Student: A phenylalanine on a target helix, with several binder side chains gathered around it, stands out at this site. The target is an AraC family transcriptional regulator from Eubacteriales, possibly just one domain, and the binder is a nanobody, numbered sequentially rather than by an antibody scheme.

Target: MAYMSPTYFSKKFKKVTGFGFNEYLNNVRIKMATNMLVETQYSVTEIARFCGYKDSNYFGDVFKKIMGVSPSKYRKANYTF

Starting design: QVQLVESGGGLVQAGGSLRLSCAASGFIFSISAMAWYRQAPGKQRELVAAINSGDGTLYADFVKGRFTISRGNAKNTVYLQMNSLSVEDTAVYYCATYGMNSAGPVERYWGQGTQVTVSS

In silico complex, binder last:
């Protein structure tokens, strides 16, 4: 197990999980972000960084693409209390 | 299939310490975020601490520096070191993560929990 090439890793990942690696990461990260937006008072920027996004604008784009609304709008619509 | 097994709970005197462990399997641990939640009787389950794949952490305000989340990727285990415990920390503590089944949606997965009881 010295090294695994990026191409071999991507193929093995897809074989085991059924998903492309980036697709898996984005879906898991965005699901986590939706829960944090509702369950905590951390800023959108703090949540994005914790979820693995260096750029909060990119996070917003990915979030909106997957969820259909911006992170802030999602929080306002789903925040209880 | 995702499995999370918590351990390390028990009875401890106020001011004491406990270290919780969560052994994880059935997903790619090294790229996953892990979290500890707790639920006291009659209360909603609440986030205690979370750690991402790059060892970045978040803590709930009530932690106030008393707890430390960490991870051991070689052992597929996440830890919660709890110091300066008080009666208000009495709860069932749950480990959590997020994952996708091959054909299913992203799910949040929970362990069965470990009881922490702090006596005065």

How do they meet?

Tutor: That residue is target Phe50, which meets the binder's CDR2 loop. CDR1 and CDR3 cover aromatic and aliphatic target residues, including Tyr24, Val28 and Met32, while binder Tyr37 and Arg108 engage target Glu39. Every structure and binding outcome here comes from computation, not measurement. Each mutant builds on the best design so far, and its replacements are kept only if predicted affinity rises.

Student: What do I31L, G56D and R108L do?

Tutor: Binder Ile31 rests on target Phe21 and Tyr24, Gly56 grazes target Phe50, and Arg108 lies against target Asn35 while forming a salt bridge to Glu39. Predicted affinity is lower, and the binder's placement becomes uncertain. Losing the charge pair is one plausible cause.

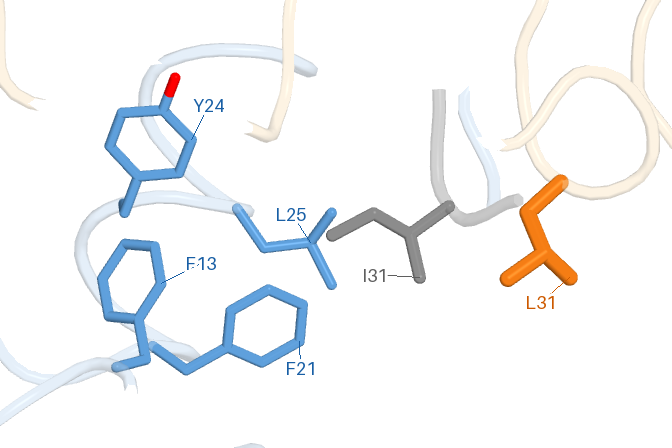
I31L near target Phe13, Phe21 and Tyr24, with the old side chain gray, the new one orange and target residues blue. Here and below, any dashes link polar atoms that lie close in one sampled model; some don't hold up in repeat predictions, and the text doesn't count them.

Student: How about A50V, L58H and G99E?

Tutor: Binder Ala50 sits against target Phe50, Leu58 against target Met36, Tyr42 and Phe50, and Gly99 skims target Tyr24 and Val28. This mutant has far lower predicted affinity and no reliable pose. Histidine and glutamate may be too polar for these greasy surfaces, and valine may crowd the phenylalanine.

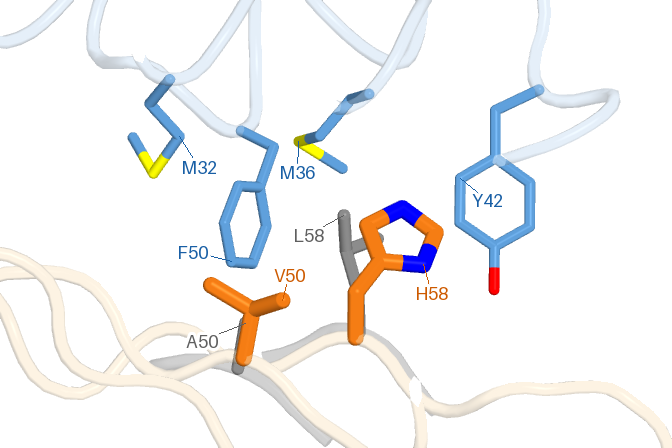
L58H and A50V with target Met32, Met36, Tyr42 and Phe50.

Student: And G99D with M100A?

Tutor: Beside the lightly touching Gly99, binder Met100 lies on target Phe19 and Tyr24. Predicted affinity comes out lower, with no dependable arrangement of the chains. Alanine probably gives up aromatic packing, while aspartate brings charge toward a nonpolar patch.

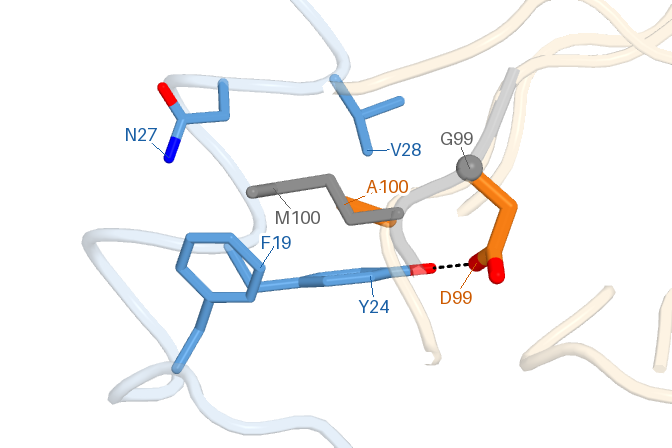
M100A and G99D beside target Phe19, Tyr24, Asn27 and Val28.

Student: What happens with L58D, Y59F and S102Q?

Tutor: Binder Leu58 covers target Met36, Tyr42 and Phe50, the backbone of binder Tyr59 hydrogen-bonds to that tyrosine, and binder Ser102 has no steady partner. Predicted affinity is much lower, and the pose is unresolved. Phenylalanine retains the backbone needed for that bond, so I suspect the aspartate facing hydrophobic residues.

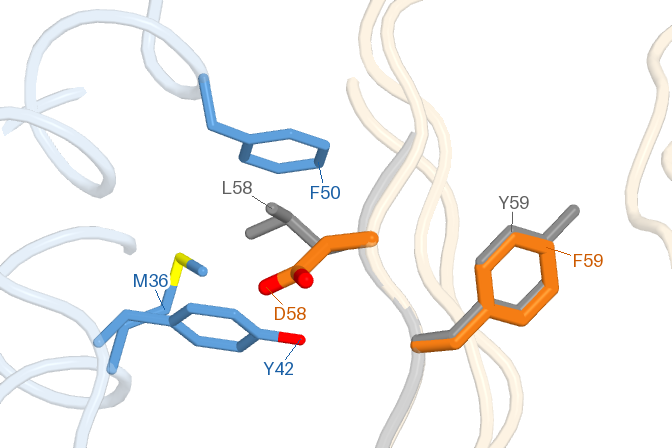
L58D and Y59F, laid onto the earlier pose, with target Met36, Tyr42 and Phe50.

Student: What about S102P and R108E?

Tutor: Of these binder residues, only Arg108 has steady partners, target Asn35 and Glu39. The pair gives far lower predicted affinity, without a trustworthy pose. Reversing the charge likely turns attraction to the target's glutamate into repulsion.

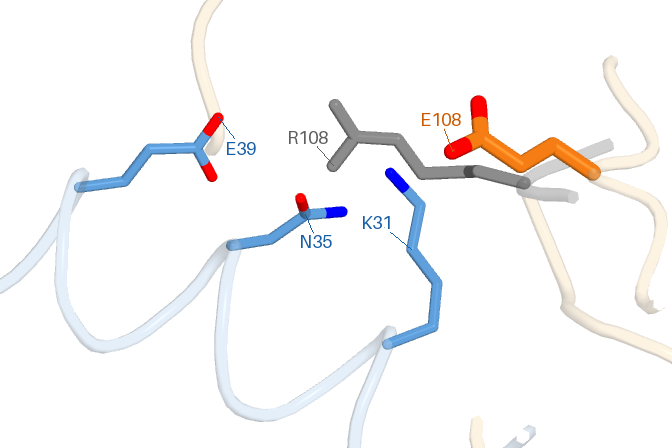
R108E with target Lys31, Asn35 and Glu39.

Student: How do N52R, Y59F and Y98F fare?

Tutor: Binder Asn52 touches target Phe50 and hydrogen-bonds to its backbone. Binder Tyr59 has its backbone bond, and Tyr98 lies along target Lys31, Met32 and Asn35, hydrogen-bonding to the last. Predicted affinity falls sharply, and no clear pose emerges. Phenylalanine lacks the hydroxyl, and arginine may be too long to reproduce asparagine's bond.

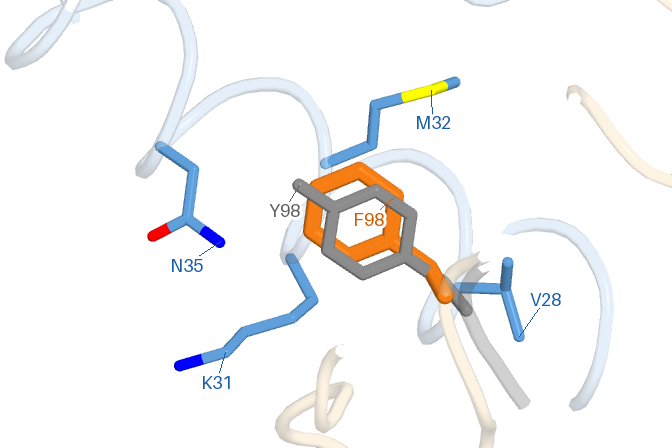
Y98F, overlaid on the earlier pose, with target Val28, Lys31, Met32 and Asn35.

Student: Suppose the replacements are I31N, Y98S and N101L?

Tutor: Binder Ile31 meets target Phe21 and Tyr24, Tyr98 meets target Lys31, Met32 and Asn35, and binder Asn101 has no lasting contact. Predicted affinity is far lower, leaving the placement in doubt. Exchanging two packing side chains for small polar ones probably sacrifices buried surface.

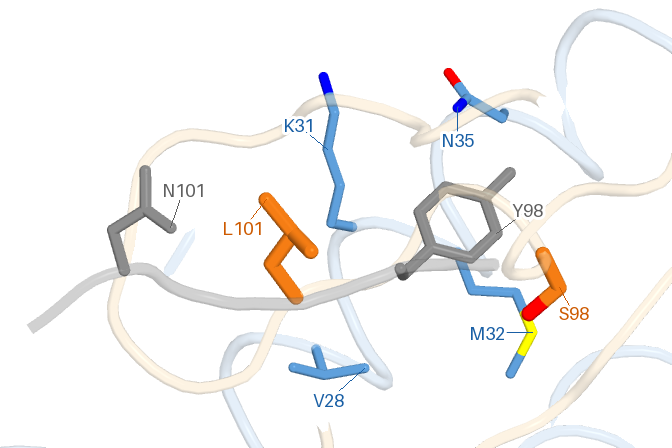
Y98S and N101L, laid onto the earlier pose, with target Lys31, Met32 and Asn35.

Student: And A33P, G104Y and R108L?

Tutor: Binder Ala33 contacts target Met32, Gly104 brushes target Phe19, and Arg108 pairs with target Glu39. Here predicted affinity is much lower, with no convincing pose. The missing salt bridge or tyrosine's bulk could be responsible. The starting design remains the best design so far.

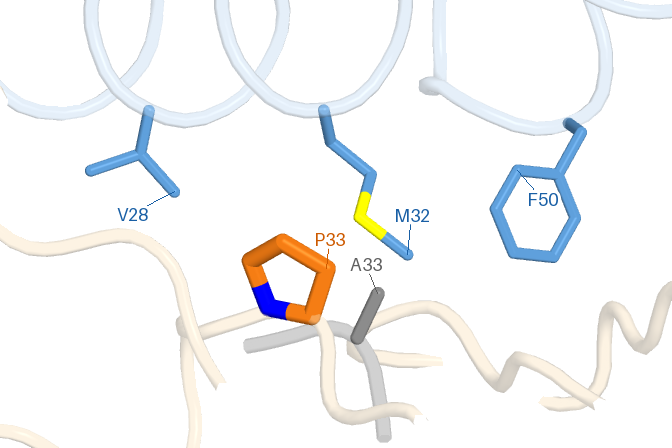
A33P with target Val28, Met32 and Phe50.

Student: What comes of G56E with S102P?

Tutor: Binder Gly56 only grazes target Phe50, and binder Ser102 has no regular partner. Predicted affinity is higher, so both replacements are kept. Binder Glu56 lightly touches target Arg49 and Phe50, and Pro102 brushes target Tyr24. Binder Met100 trades target Phe19 for Phe21 and Val28, while binder Asn101 gains a backbone hydrogen bond to target Tyr24. Proline restricts the backbone and may settle CDR3, though its effect isn't isolated and it doesn't rescue R108E.

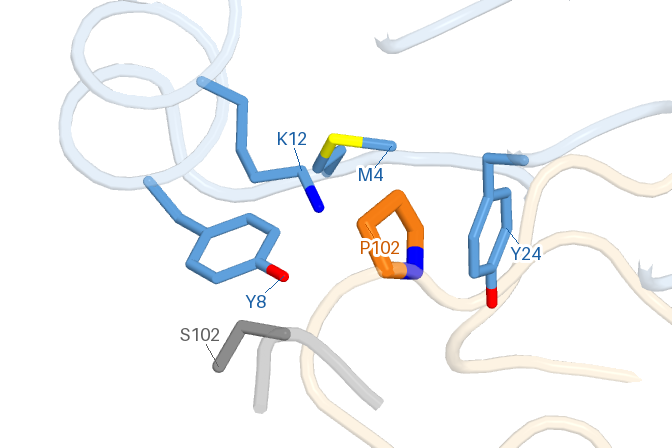
S102P, with the old binder laid onto the new pose, near target Met4, Tyr8, Lys12 and Tyr24.

Student: From there, what do E56R and G99L do?

Tutor: Binder Glu56 skims target Arg49 and Phe50, and binder Gly99 now lacks steady contact. Predicted affinity rises, making this the best design so far. The pose shifts: binder Arg56 lies against both those target residues, and Leu99 grazes target Tyr24 and Val28. Binder Met100 leaves target Phe21 and Val28 for Phe19 and Asn27, and takes over from binder Asn101 in backbone bonding to target Tyr24. Arginine's long chain and flat tip may add enough packing to offset the nearby positive charge, although leucine could contribute too.

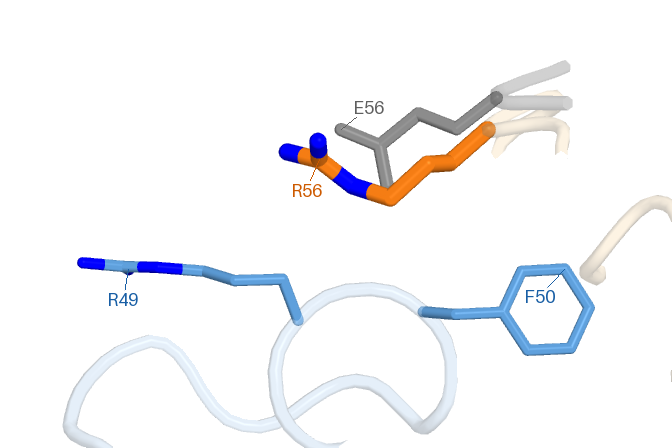
E56R beside target Arg49 and Phe50.

Student: How does L58D with L99M compare?

Tutor: Binder Leu58 nestles among target Met36, Tyr42 and Phe50, whereas Leu99 hardly reaches target Tyr24 and Val28. Predicted affinity is far lower, and the pose becomes unreliable. Both mutants containing L58D behave this way, suggesting that this patch tolerates a carboxylate poorly.

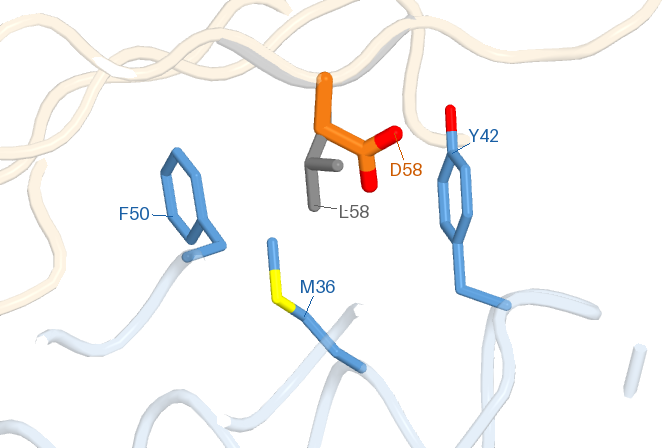
L58D, superimposed on the earlier pose, with target Met36, Tyr42 and Phe50.

Student: What about A33I, N52V and V106W?

Tutor: Binder Ala33 touches target Met32, Asn52 bonds to the backbone of target Phe50, and Val106 fits against target Asn27, Val28 and Lys31. The result is much lower predicted affinity, with no settled placement. Valine cannot make asparagine's side-chain bond, and the two larger residues may not fit.

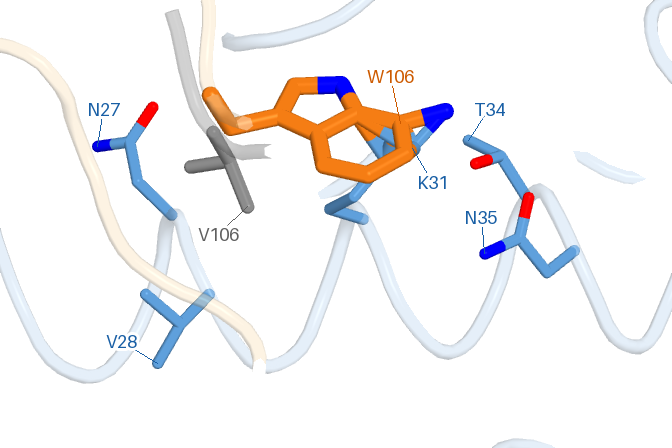
V106W with target Asn27, Val28 and Lys31.

Student: And N52D with L58I?

Tutor: Binder Asn52 and Leu58 both contact target Phe50, with the leucine also reaching target Met36 and Tyr42. Predicted affinity drops steeply, and no pose is dependable. Similar size may not be enough: aspartate lacks asparagine's hydrogen-bond donor, and isoleucine branches closer to the backbone. Either could disturb the fit.

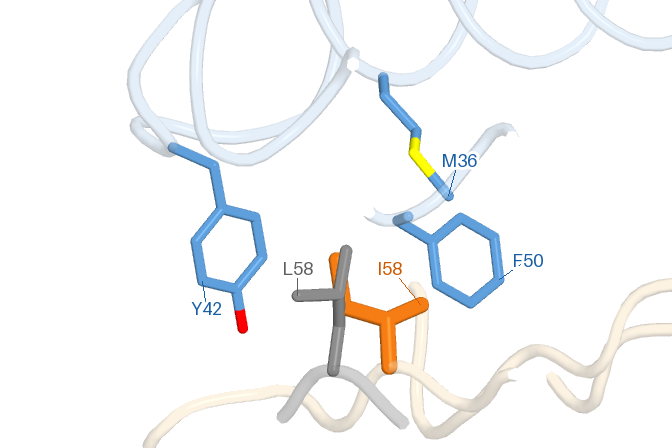
L58I among target Met36, Tyr42 and Phe50.

Student: What follows from M100I and V106I?

Tutor: Binder Met100 spans target Phe19, Tyr24 and Asn27, and Val106 meets target Asn27, Val28 and Lys31. Predicted affinity is far lower. Binder Ile106 keeps the same partners, but Ile100 retains only packing against target Tyr24, without the backbone bond. Although binder Pro102 gains target Thr17, losing methionine's flexible reach seems to matter more.

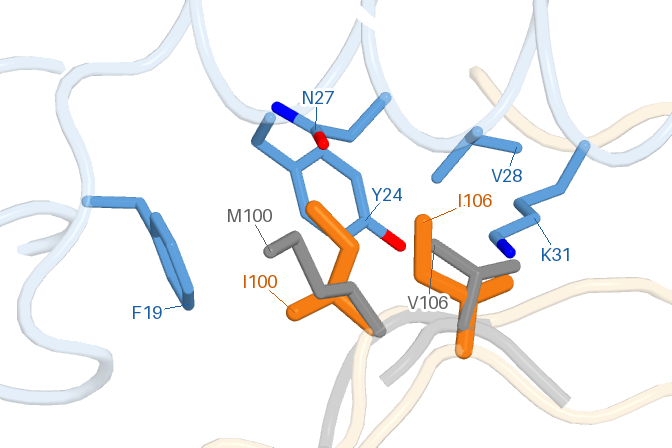
M100I and V106I with target Phe19, Tyr24, Asn27, Val28 and Lys31.

Student: How about A33P, A103S and P105R?

Tutor: Binder Ala33 rests on target Met32, while binder Ala103 and Pro105 have no consistent contacts. This mutant has higher predicted affinity, and all three replacements carry forward. Binder Pro33 reaches target Val28 as well as Met32, Ser103 brushes target Phe19, and binder Arg105 finds no steady partner. Binder Arg56 also gains a hydrogen bond to the backbone of target Arg49. Proline's compact ring may fill a small gap. If so, its companions would explain the earlier A33P mutant's loss, but neither mutant isolates it.

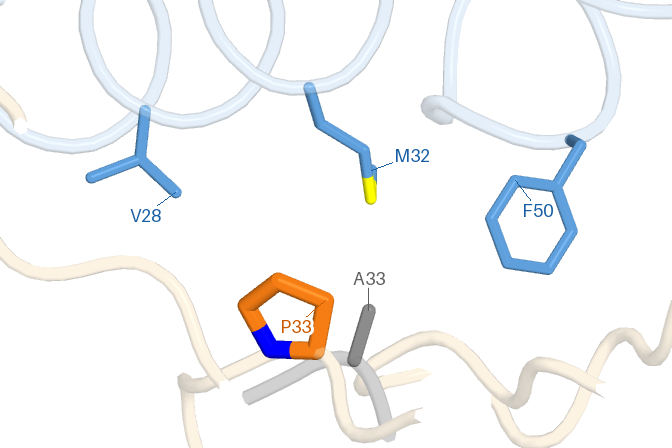
A33P beside target Val28, Met32 and Phe50.

Student: What do I28T, L99G and R108Q do?

Tutor: Binder Ile28 lies on target Phe13, Leu99 skims target Tyr24 and Val28, and Arg108 pairs with target Glu39. Predicted affinity is much lower. Threonine loses the aromatic contact, glycine still grazes the same residues, and glutamine hydrogen-bonds to target Asn35 instead. Binder Tyr37 gains packing against target Glu39, apparently too little to offset the lost hydrophobic contact and salt bridge.

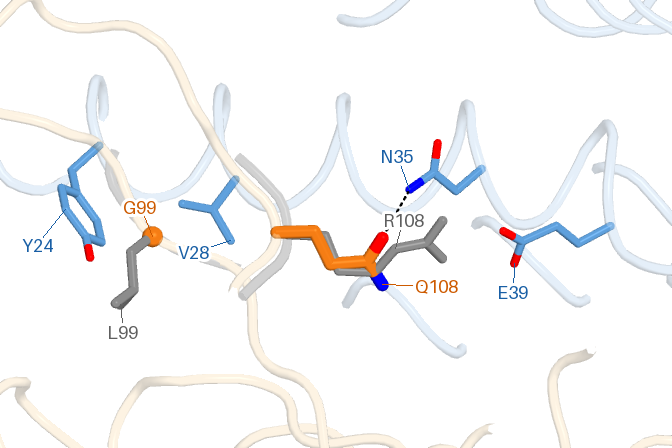
R108Q and L99G with target Tyr24, Val28, Asn35 and Glu39.

Student: And M100A, N101S and E107R?

Tutor: Binder Met100 covers target Phe19, Tyr24 and Asn27, Asn101 just reaches target Phe19, and binder Glu107 has no stable contact. Predicted affinity ends up far lower. Alanine still touches both rings but loses target Asn27 and the backbone bond. Serine grazes target Thr17 and Phe19, and arginine makes no steady contact. The shortened methionine is a likely contributor, though these contacts may not explain the whole drop.

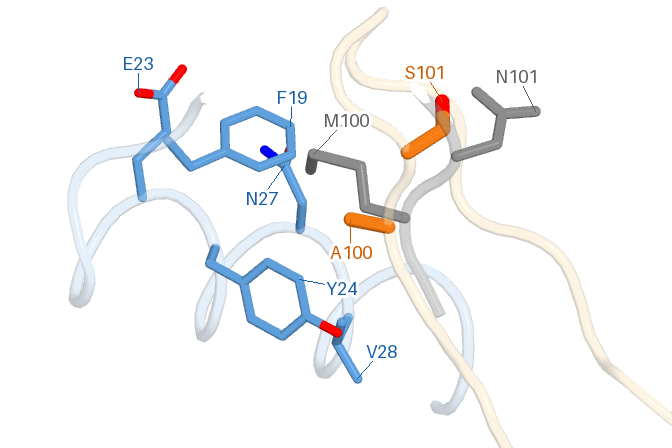
M100A and N101S near target Phe19, Tyr24 and Asn27.

Student: What happens with R56G, M100Q and R108Q?

Tutor: Binder Arg56 engages target Arg49 and Phe50, Met100 engages target Phe19, Tyr24 and Asn27, and Arg108 engages target Glu39. Predicted affinity is lower. Binder Gln100 preserves methionine's packing partners but not its backbone bond. Binder Gly56 merely brushes target Phe50, Gln108 skims target Asn35, and Tyr37 again leans on target Glu39. The cost is plausibly shared among the lost bonds and thinner CDR2 packing.

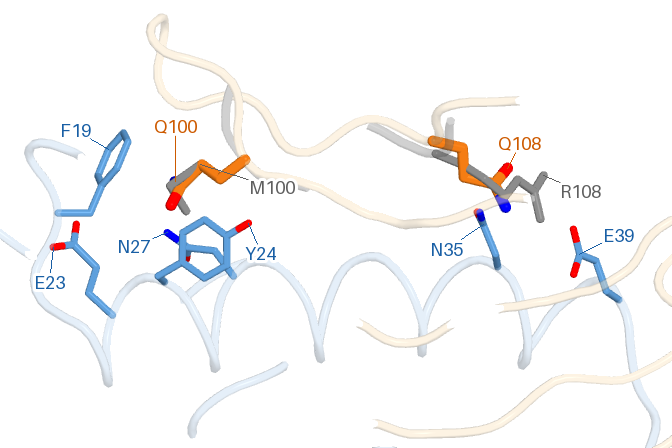
M100Q and R108Q with target Phe19, Tyr24, Asn27, Asn35 and Glu39.

Student: How do A50F, M100K and R108N fare?

Tutor: Binder Ala50 abuts target Phe50, while binder Met100 and Arg108 hold the contacts just described. Predicted affinity is far lower, with no credible pose. A ring may not fit where alanine sits, lysine brings charge to an aromatic patch, and asparagine cannot form a salt bridge.

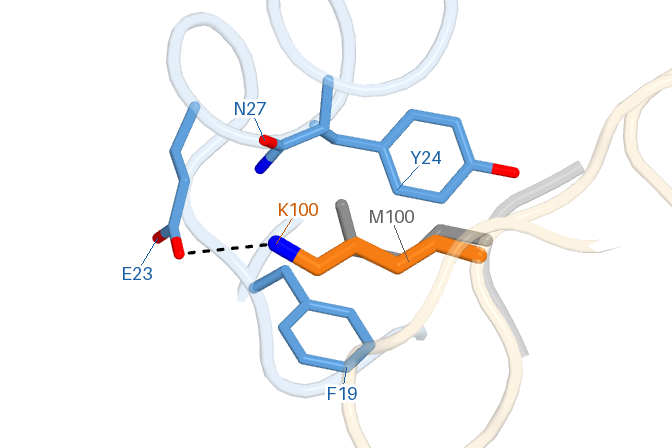
M100K with target Phe19, Glu23, Tyr24 and Asn27.

Student: Which design comes out best overall?

Tutor: It carries A33P, G56R, G99L, S102P, A103S and P105R relative to the start. Its predicted affinity is far higher than the starting design's, and its interface is modelled with confidence.

Final design: QVQLVESGGGLVQAGGSLRLSCAASGFIFSISPMAWYRQAPGKQRELVAAINSGDRTLYADFVKGRFTISRGNAKNTVYLQMNSLSVEDTAVYYCATYLMNPSGRVERYWGQGTQVTVSS

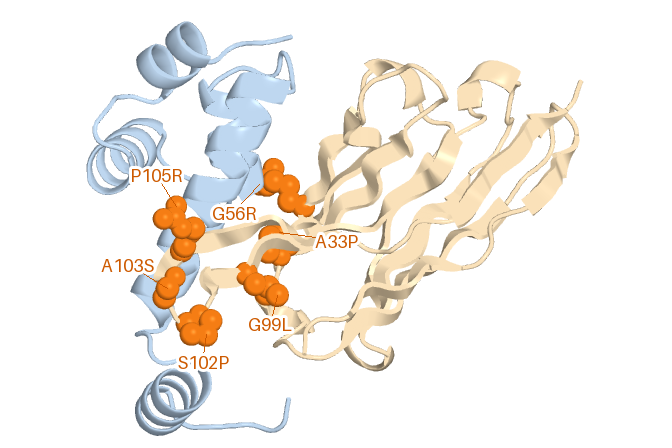
The whole final complex, with the target pale blue, the binder pale orange and side chains that differ from the start as orange spheres.

Student: So what does this target want from a binder?

Tutor: The predictions favor closely fitted hydrophobic packing with a few precise polar bonds, although grouped replacements make each position's role an inference. Around target Phe50, they favor the binder's small Ala50, hydrogen-bonding Asn52, long Arg56 and nonpolar Leu58, with the Tyr59 backbone bonding to target Tyr42. The target's other aromatic residues suit binder Ile28, Ile31 and flexible Met100. The target helix bearing Val28 and Met32 suits compact binder Pro33 and Val106, along with the ring and hydroxyl of Tyr98. Target Glu39 calls for a donor and a positive charge, supplied by binder Tyr37 and Arg108.

The predicted gains come mostly with changes at binder positions that start with little contact, such as 56, 99 and 102. The predictions argue against charge at binder position 58, acids at 99, large side chains at 50 or 106, replacing Asn52, Tyr98 or Met100, and giving up the salt bridge to target Glu39.